The surface this binder covers is a patch of helix, strand and loop where exposed hydrophobic side chains lie among several arginines. It belongs to a plasmid stabilization protein from an unclassified Novosphingobium.

The target's sequence is: MHEVRISRQAQADLEEIQLRSLTEFGAPTTRAFMAGFDDIFARLKMYPLVGRVRPEYGRNVRSCLRAPYLVLYRFEADIVSIQRILHSSRRTEPLGKGEP

The starting design, a 93-residue minibinder, is: GLSVEEMIELLIALIKEAFSPKIVEIMRKNLPKGEFEFIMDQMGAEYEEAKKHIAGARKALKAGKEPDPFDTREIREGIGKFEEVLEVARKAQ

Predicted starting complex, target first:
């Protein structure tokens, strides 16, 4: 079982997603949708190599899909670092040098 | 490279193979249960995205228009994903 860390930028991404979802769909739908990200993080804790390899975003970067969002993470030194959570319309933003 | 129509045909073929009983059974038998389930869930999500973008691209082509570059990109991304699934199965057996 590996450690999962959520970068400051990914935490901001999650907060933006939550606020947008609350505005559009209300609390019950938002709670269920946000739980899907927690499920992905828990599964990455156990099986970090399942995500698609994404060398275009950097060394050891992988992704999982939670449509319409792409979860970008780095796996190295037994740590899963959630880097960004991007809507499909915004996925062209490159990863910077993110926080661990 | 491949035309959009050829990419659509390739993606459909890869999806059919990745979900085939042979490939699914190889992964089920040779991977930890939790990993297999995670892969299958991701395959399902990628399949739903593929259907959406194929439909969008086909609608444009039927109208005599170039497909939205976003649909074309997502079809190419789907090809990559399902190729990786097949490689996982190949390496696991």
């Amino acid at each position: 079982m590996h450690e999962v860390r959520i970068s400051r930028q990914a935490q901001a991404d999650l907060e933006e997603i939550q606020l947008r979802s609350l505005t559009e769909f209300g609390a019950p739908t938002t709670r269920a949708f946000m739980a899907g990200f927690d499920d992905i993080f828990a599964r990455l804790k156990m099986y970090p190599l399942v995500g698609r390899v994404r060398p275009e975003y950097g060394r050891n970067v992988r992704s999982c899909l939670r449509a319409p969002y792409l979860v970008l993470y780095r796996f190295e030194a037994d740590i899963v670092s959630i880097q960004r959570i991007l809507h499909s319309s915004r996925r062209t933003e490159p990863l910077g040098k993110g926080e661990p | 490279g491949l035309s959009v129509e050829e990419m659509i045909e390739l993606l459909i073929a890869l999806i059919k193979e990745a979900f085939s009983p042979k490939i699914v059974e190889i992964m089920r038998k040779n991977l930890p249960k939790g990993e297999f389930e995670f892969i299958m869930d991701q395959m399902g999500a990628e399949y739903e995205e593929a259907k959406k973008h194929i439909a969008g691209a086909r609608k444009a082509l039927k109208a005599g228009k170039e497909p939205d570059p976003f649909d074309t990109r997502e079809i190419r991304e789907g090809i990559g994903k399902f190729e990786e699934v097949l490689e996982v199965a190949r390496k696991a057996q």

The binder makes contact mainly through its third helix, which lies over the target's R43, V50, C64 and L65, and its fourth, which runs past the target's R52. All structures here are predicted, and every verdict on binding is computed from them rather than measured. Mutations are always in the binder, and each design is built on and compared with the baseline, the best design so far.

What does E84Y do to a fourth-helix glutamate that rests against the target's R52? It brings a large predicted loss and is discarded. The binder can no longer be placed reliably, so there are no contacts to inspect, but a bulky ring may be a poor substitute for a flexible polar chain here.

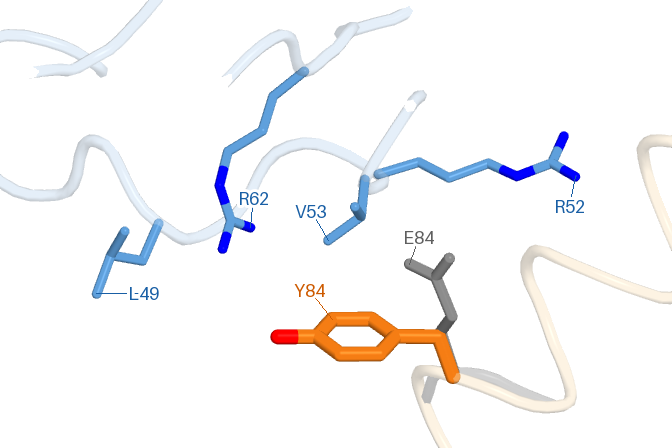
E84Y is overlaid on the earlier pose, with the old side chain gray, the new one orange and the target's L49, R52, V53 and R62 blue. Throughout, dashed lines are the polar contacts of just the one model drawn; some don't hold up in repeat predictions, and the text doesn't count them.

How does G80W fare, one turn away, where glycine only grazes the target's R52? It is computed to be strongly unfavorable. The tryptophan finds no lasting partner, while the binder's F70 leaves the target's S88 and its E77 loses a backbone hydrogen bond to the target's R52. Glycine probably lets this helix sit close.

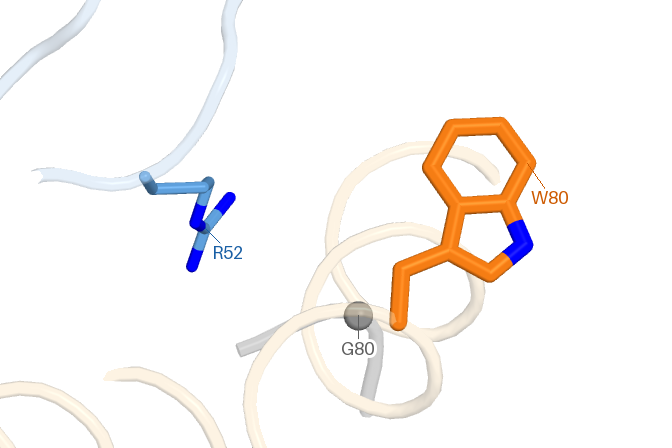
G80W is shown beside the target's R52.

And K81Y, which replaces a neighboring lysine that lies against the target's R52? This is predicted to stabilize the complex, and it becomes the baseline. The tyrosine keeps that contact. Elsewhere, the binder's F70 reaches the target's S89 and its R73 bonds to the backbone of the target's S88, although its A45 eases off the target's L65. A ring likely suits arginine's flat, positive end better than another positive charge does.

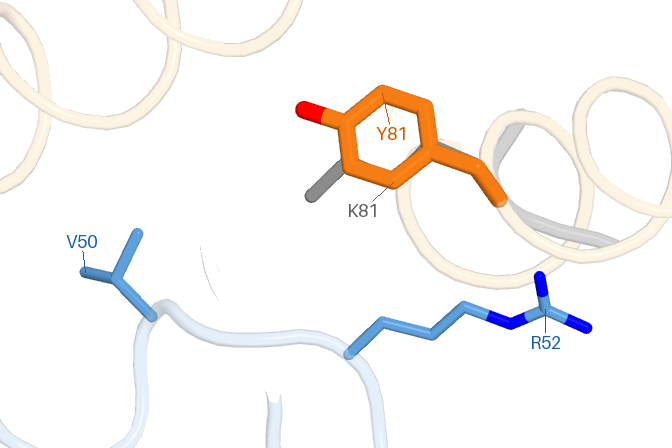
K81Y appears with the target's V50 and R52.

What if Q42D, E49W and R73Q arrive together? On the third helix, Q42 touches the target's C64 and hydrogen-bonds to the backbone of its L65, and E49 lies on its L65 and A67; on the fourth, R73 bonds to its S88. The result is a large predicted loss, so the baseline stays. No dependable complex emerges, and the blame cannot be divided among the three.

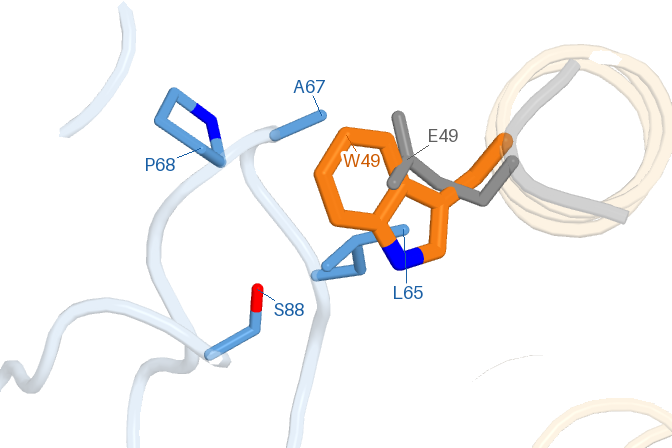
E49W is drawn among the target's L65, A67, P68 and S88.

How about E35S, E37K and F70Y? On the third helix, E35 touches the target's Y47 and V50 and E37 makes a backbone hydrogen bond to its R43, while F70, on the fourth, rests on its S88 and S89. This set is predicted to destabilize the complex greatly and is dropped. The binder's position becomes too uncertain to reveal which mutation matters.

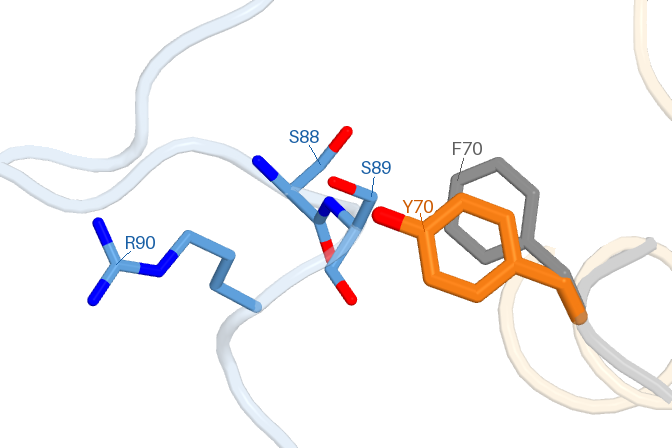
F70Y is laid onto the earlier pose near the target's S88, S89 and R90.

What follows when E37L, E49M and E84N replace three glutamates? E37 bonds to the target's R43 and E49 touches its L65 and A67; in this baseline, E84 forms a salt bridge with its R52 and a hydrogen bond to the backbone of its V53. The design is computed to be unfavorable and is set aside. L37 and M49 preserve the old contacts, but N84 hardly reaches the arginine. That suggests asparagine is too short, though this mutation is not tested alone.

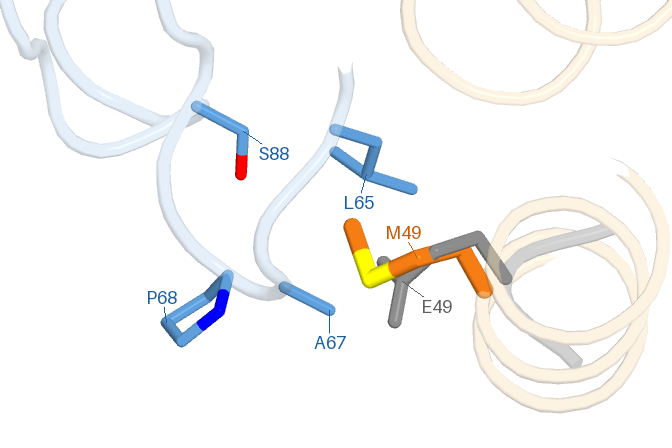
E49M is shown with the target's L65, A67, P68 and S88.

Does E35Y help or hurt, where the glutamate lies against the target's Y47 and V50? It gives a predicted loss and is not kept. The tyrosine touches the same two residues, while the binder's distant E84 stops lying against the target's R52. The local contacts do not explain the result.

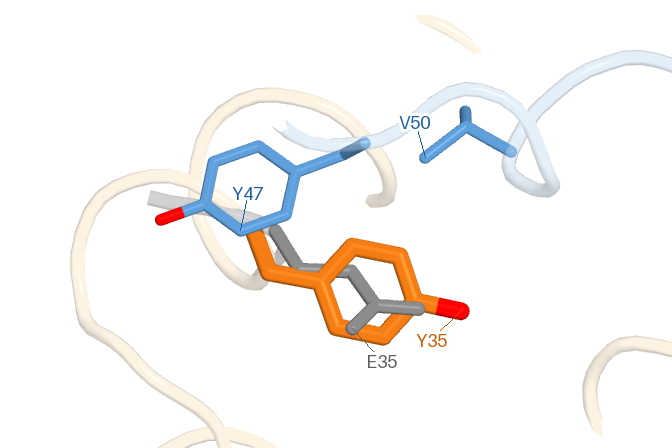
E35Y appears beside the target's Y47 and V50.

What comes of E37L, Y81N and E84L, given that E37 bonds to the target's R43, Y81 rests on its R52, and E84 holds both its R52 and V53? Together they are predicted to destabilize the complex, and the baseline stands. L37 and N81 retain their partners, but L84 has none, and a few contacts shift elsewhere. Losing the polar group at 84 or the ring at 81 could each contribute.

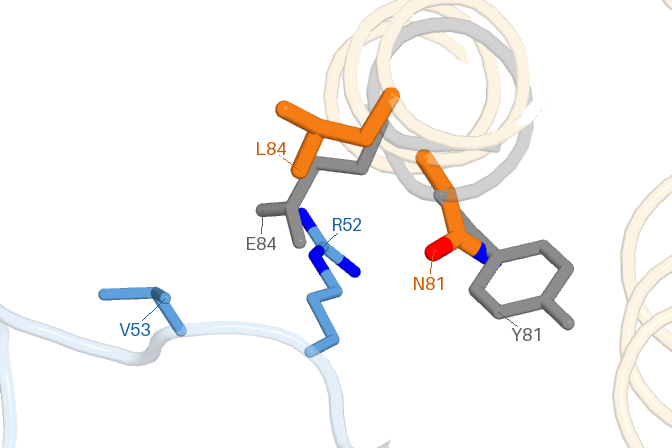
E84L and Y81N are drawn with the target's R52 and V53.

What about E84Q alone, which keeps the length but removes the charge of the glutamate holding the target's R52 and V53? The change is computed to be neutral, so E84 stays. The salt bridge disappears, but glutamine hydrogen-bonds to the target's backbone at both G51 and V53. Reach and hydrogen bonding seem to matter more here than charge.

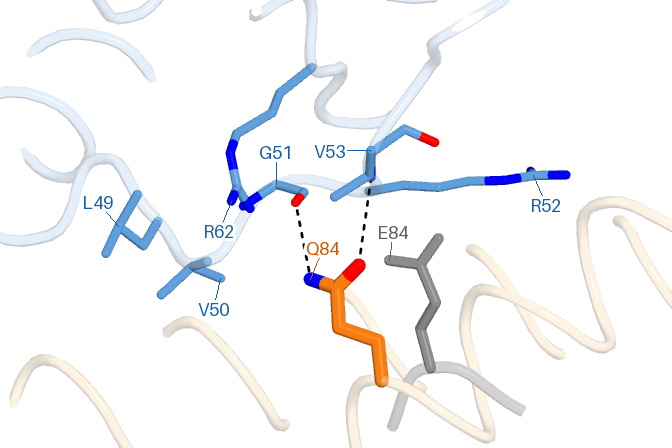
E84Q is shown near target residues including G51, R52 and V53.

How does the third helix respond to the smaller side chains of F38L, A45G and E49D? F38 nestles among the target's R43, L44, V50 and C64, A45 skims its L65, and E49 touches its L65 and A67. A large predicted loss rules the design out, leaving no trustworthy arrangement of the two chains. Reduced packing and a helix loosened by glycine are both plausible causes.

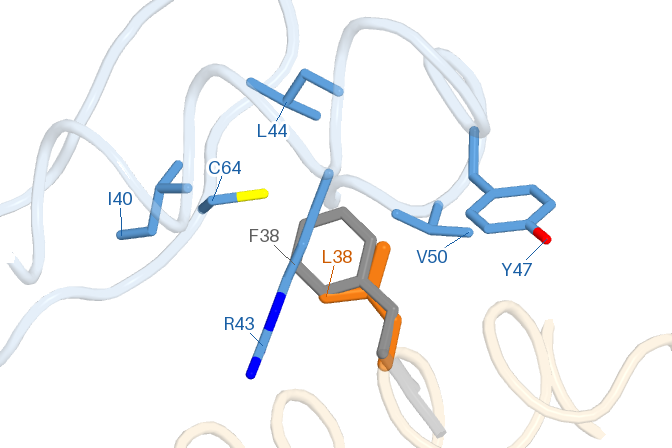
F38L appears among the target's I40, R43, L44, Y47, V50 and C64.

What does reversing a charge with E77K do? This fourth-helix glutamate forms salt bridges with the target's R52 and R54, but also sits near its negative E56. The reversal is computed to be highly unfavorable and is rejected. Lysine pairs with the target's E56 and still touches its R52, but gives up both original salt bridges. A positive charge beside two arginines probably costs more than the new pairing returns.

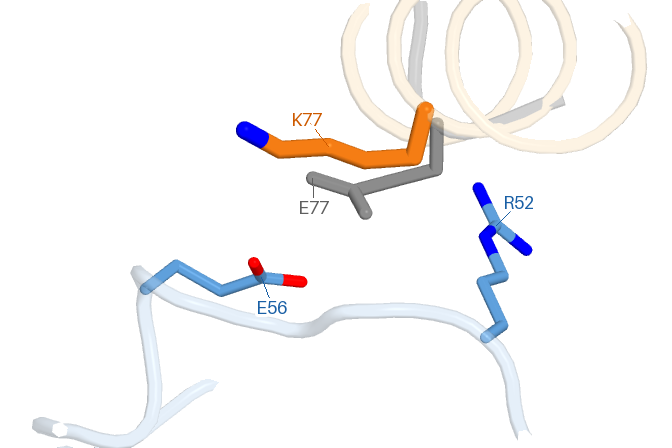
E77K is shown with the target's R52 and E56, with the old binder laid onto the new pose.

Does Q42E matter, when it keeps the shape of the glutamine that touches the target's C64 and bonds to the backbone of its L65? It is predicted to destabilize the complex severely, so Q42 remains. Both local contacts survive, although the binder's F70 and R73 lose their respective links to the target's S89 and S88. The contacts give no clear cause; one possibility is the cost of partly burying a charge.

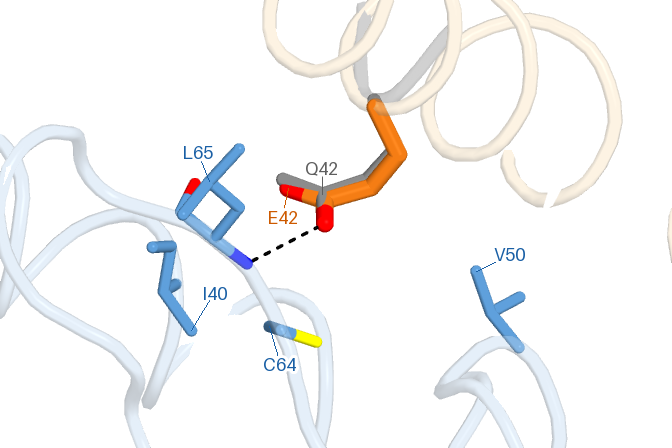
Q42E is drawn beside the target's I40, V50, C64 and L65.

What happens with F38L by itself, exchanging one hydrophobic residue for another amid the target's R43, L44, V50 and C64? The predicted loss is large, and the mutation is discarded. This change alone leaves the binder without a convincing placement, suggesting that the hollow needs phenylalanine's broad ring. It could also account for the earlier result with A45G and E49D, whose own effects remain unknown.

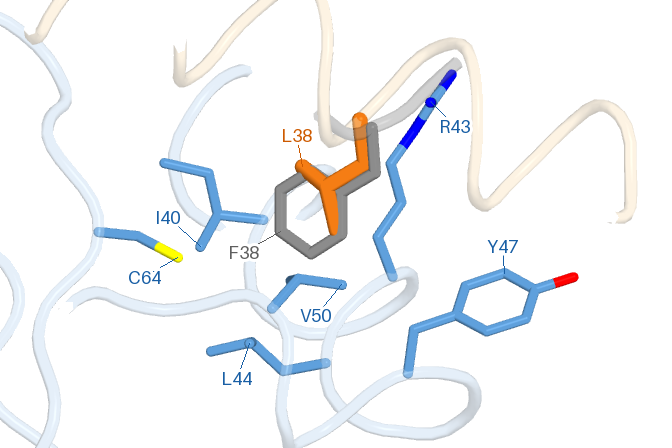
F38L is shown against the target's I40, R43, L44, Y47, V50 and C64.

And E46Q, at a third-helix glutamate lying on the target's L65? Predicted stability is essentially unchanged, and the baseline keeps E46. Glutamine makes the same contact, which presumably depends on the carbon chain the two residues share.

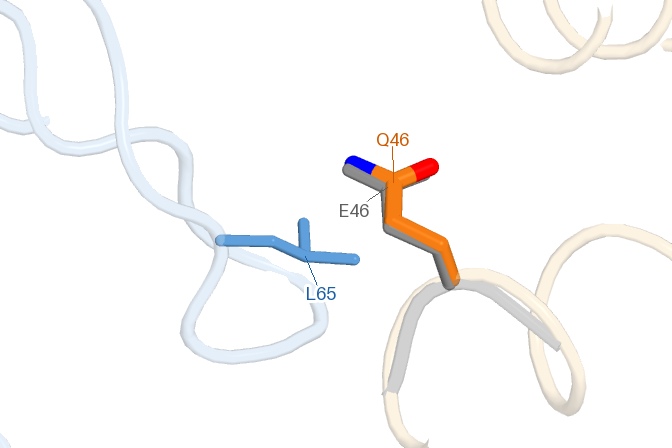
E46Q appears next to the target's L65.

How do F38L, E46K and E84F behave in combination? F38 fills the hollow by the target's L44 and V50, E46 touches its L65, and E84 holds its R52 and V53. The design is computed to be very unfavorable and goes no further. Its binding geometry is unresolved, and since F38L does as much alone, little can be learned about the other two.

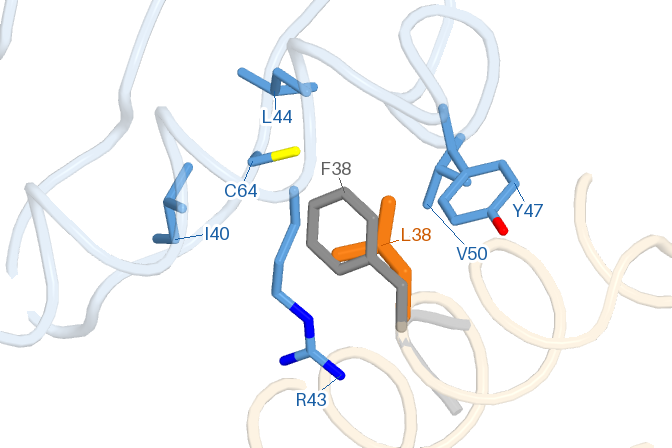
F38L is overlaid on the earlier pose amid target residues including R43, L44, V50 and C64.

Where do D41N, G80L and Y81M lead? D41, on the third helix, forms a salt bridge with the target's R43, while G80 brushes its R52 and Y81 leans on that same arginine. They produce a large predicted loss and are left behind, with no reliable model of the complex. Crowding at position 80 would agree with G80W, but the missing charge or ring may also count.

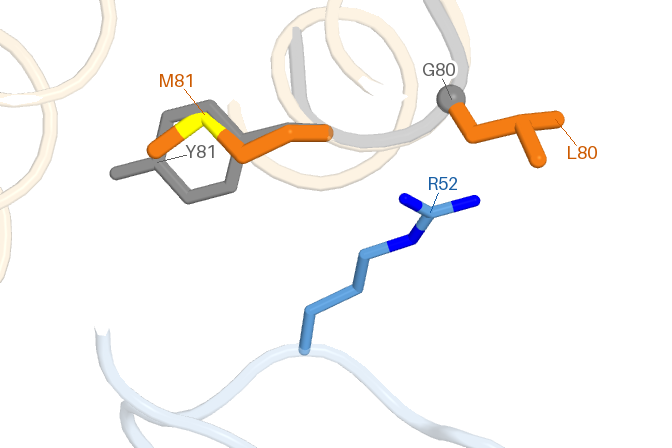
Y81M and G80L are laid onto the earlier pose beside the target's R52.

What is the effect of G44P, E77Q and Y81W? G44, in the third helix, has no regular target partner; E77 bridges the target's R52 and R54 close to its E56, and Y81 rests on its R52. The trio is computed to be favorable and becomes the baseline. Q77 hydrogen-bonds to all three charged neighbors, W81 lies on the arginine and bonds to the backbone of the target's V50, and P44 makes no consistent contact. Among other shifts, the binder's E46 gains a salt bridge with the target's R52, and its E37 loses the bond to the target's R43. Relief of repulsion at 77 and the added bond at 81 are likely contributors, though no mutation can be credited individually.

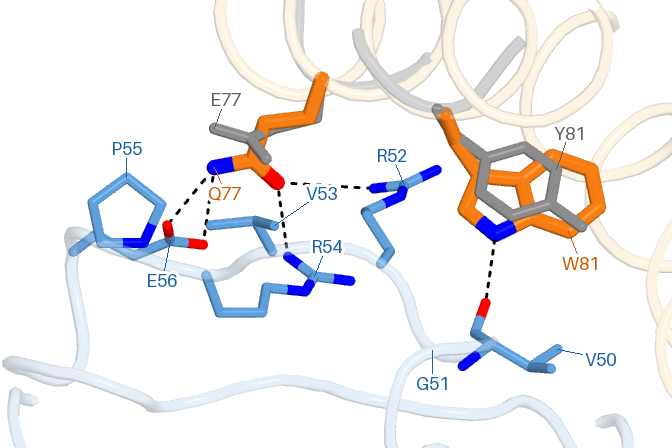
E77Q and Y81W are shown with target residues including V50, R52, R54 and E56, with the old binder laid onto the new pose.

What does shortening an acid with E74D do, now that this fourth-helix glutamate pairs with the target's R52 and R54 near its E56? There is no clear predicted gain or loss, so E74 stays. Aspartate keeps only the salt bridge to the target's R52 but also escapes the nearby negative charge, and the two effects may cancel.

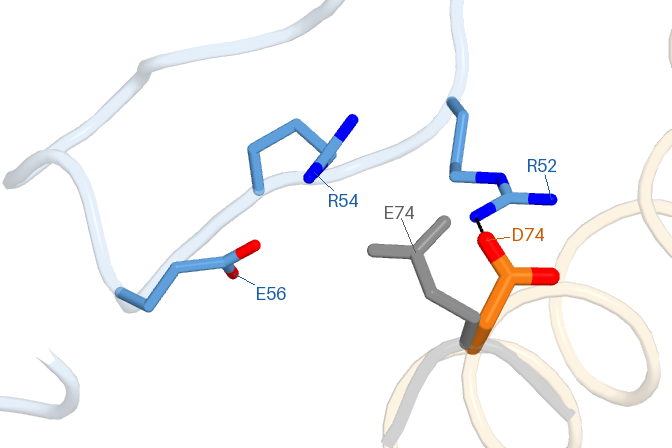
E74D is drawn with the target's R52, R54 and E56.

The best design overall carries G44P, E77Q and K81W, the last reached by way of tyrosine, and represents a large predicted gain over the start.

Its sequence is: GLSVEEMIELLIALIKEAFSPKIVEIMRKNLPKGEFEFIMDQMPAEYEEAKKHIAGARKALKAGKEPDPFDTREIRQGIGWFEEVLEVARKAQ

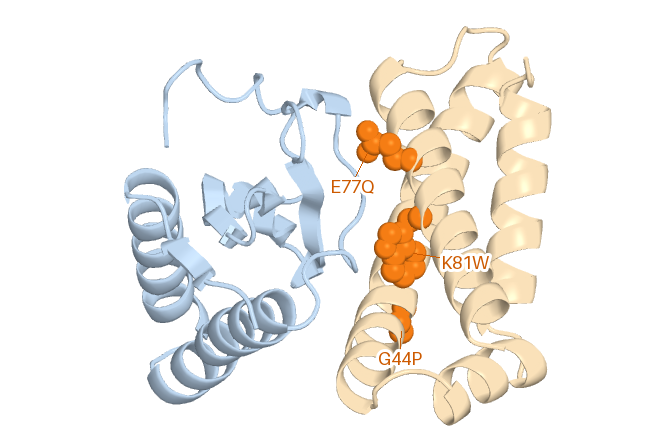
The final complex shows the target in pale blue and the binder in pale orange, with side chains that differ from the start as orange spheres.

The predictions favor a binder that grips this target in two places. On the third helix, they favor phenylalanine at 38 in the hollow formed by the target's R43, L44, V50 and C64, and neutral glutamine at 42 against the backbone of its L65. The binder's D41 adds a salt bridge to the target's R43, while position 46 accepts glutamate or glutamine in the setting tested.

On the fourth helix, they favor surrounding the target's R52 with an aromatic ring at 81, a long hydrogen-bonding side chain at 84 and an acid of either length at 74. At 77, glutamine appears to suit the mixed charges of the target's R52, R54 and E56, and position 80 is best left as glycine. They argue against leucine at 38, an acid at 42, a positive charge at 77, tyrosine at 35, and bulky rings at 80 or 84.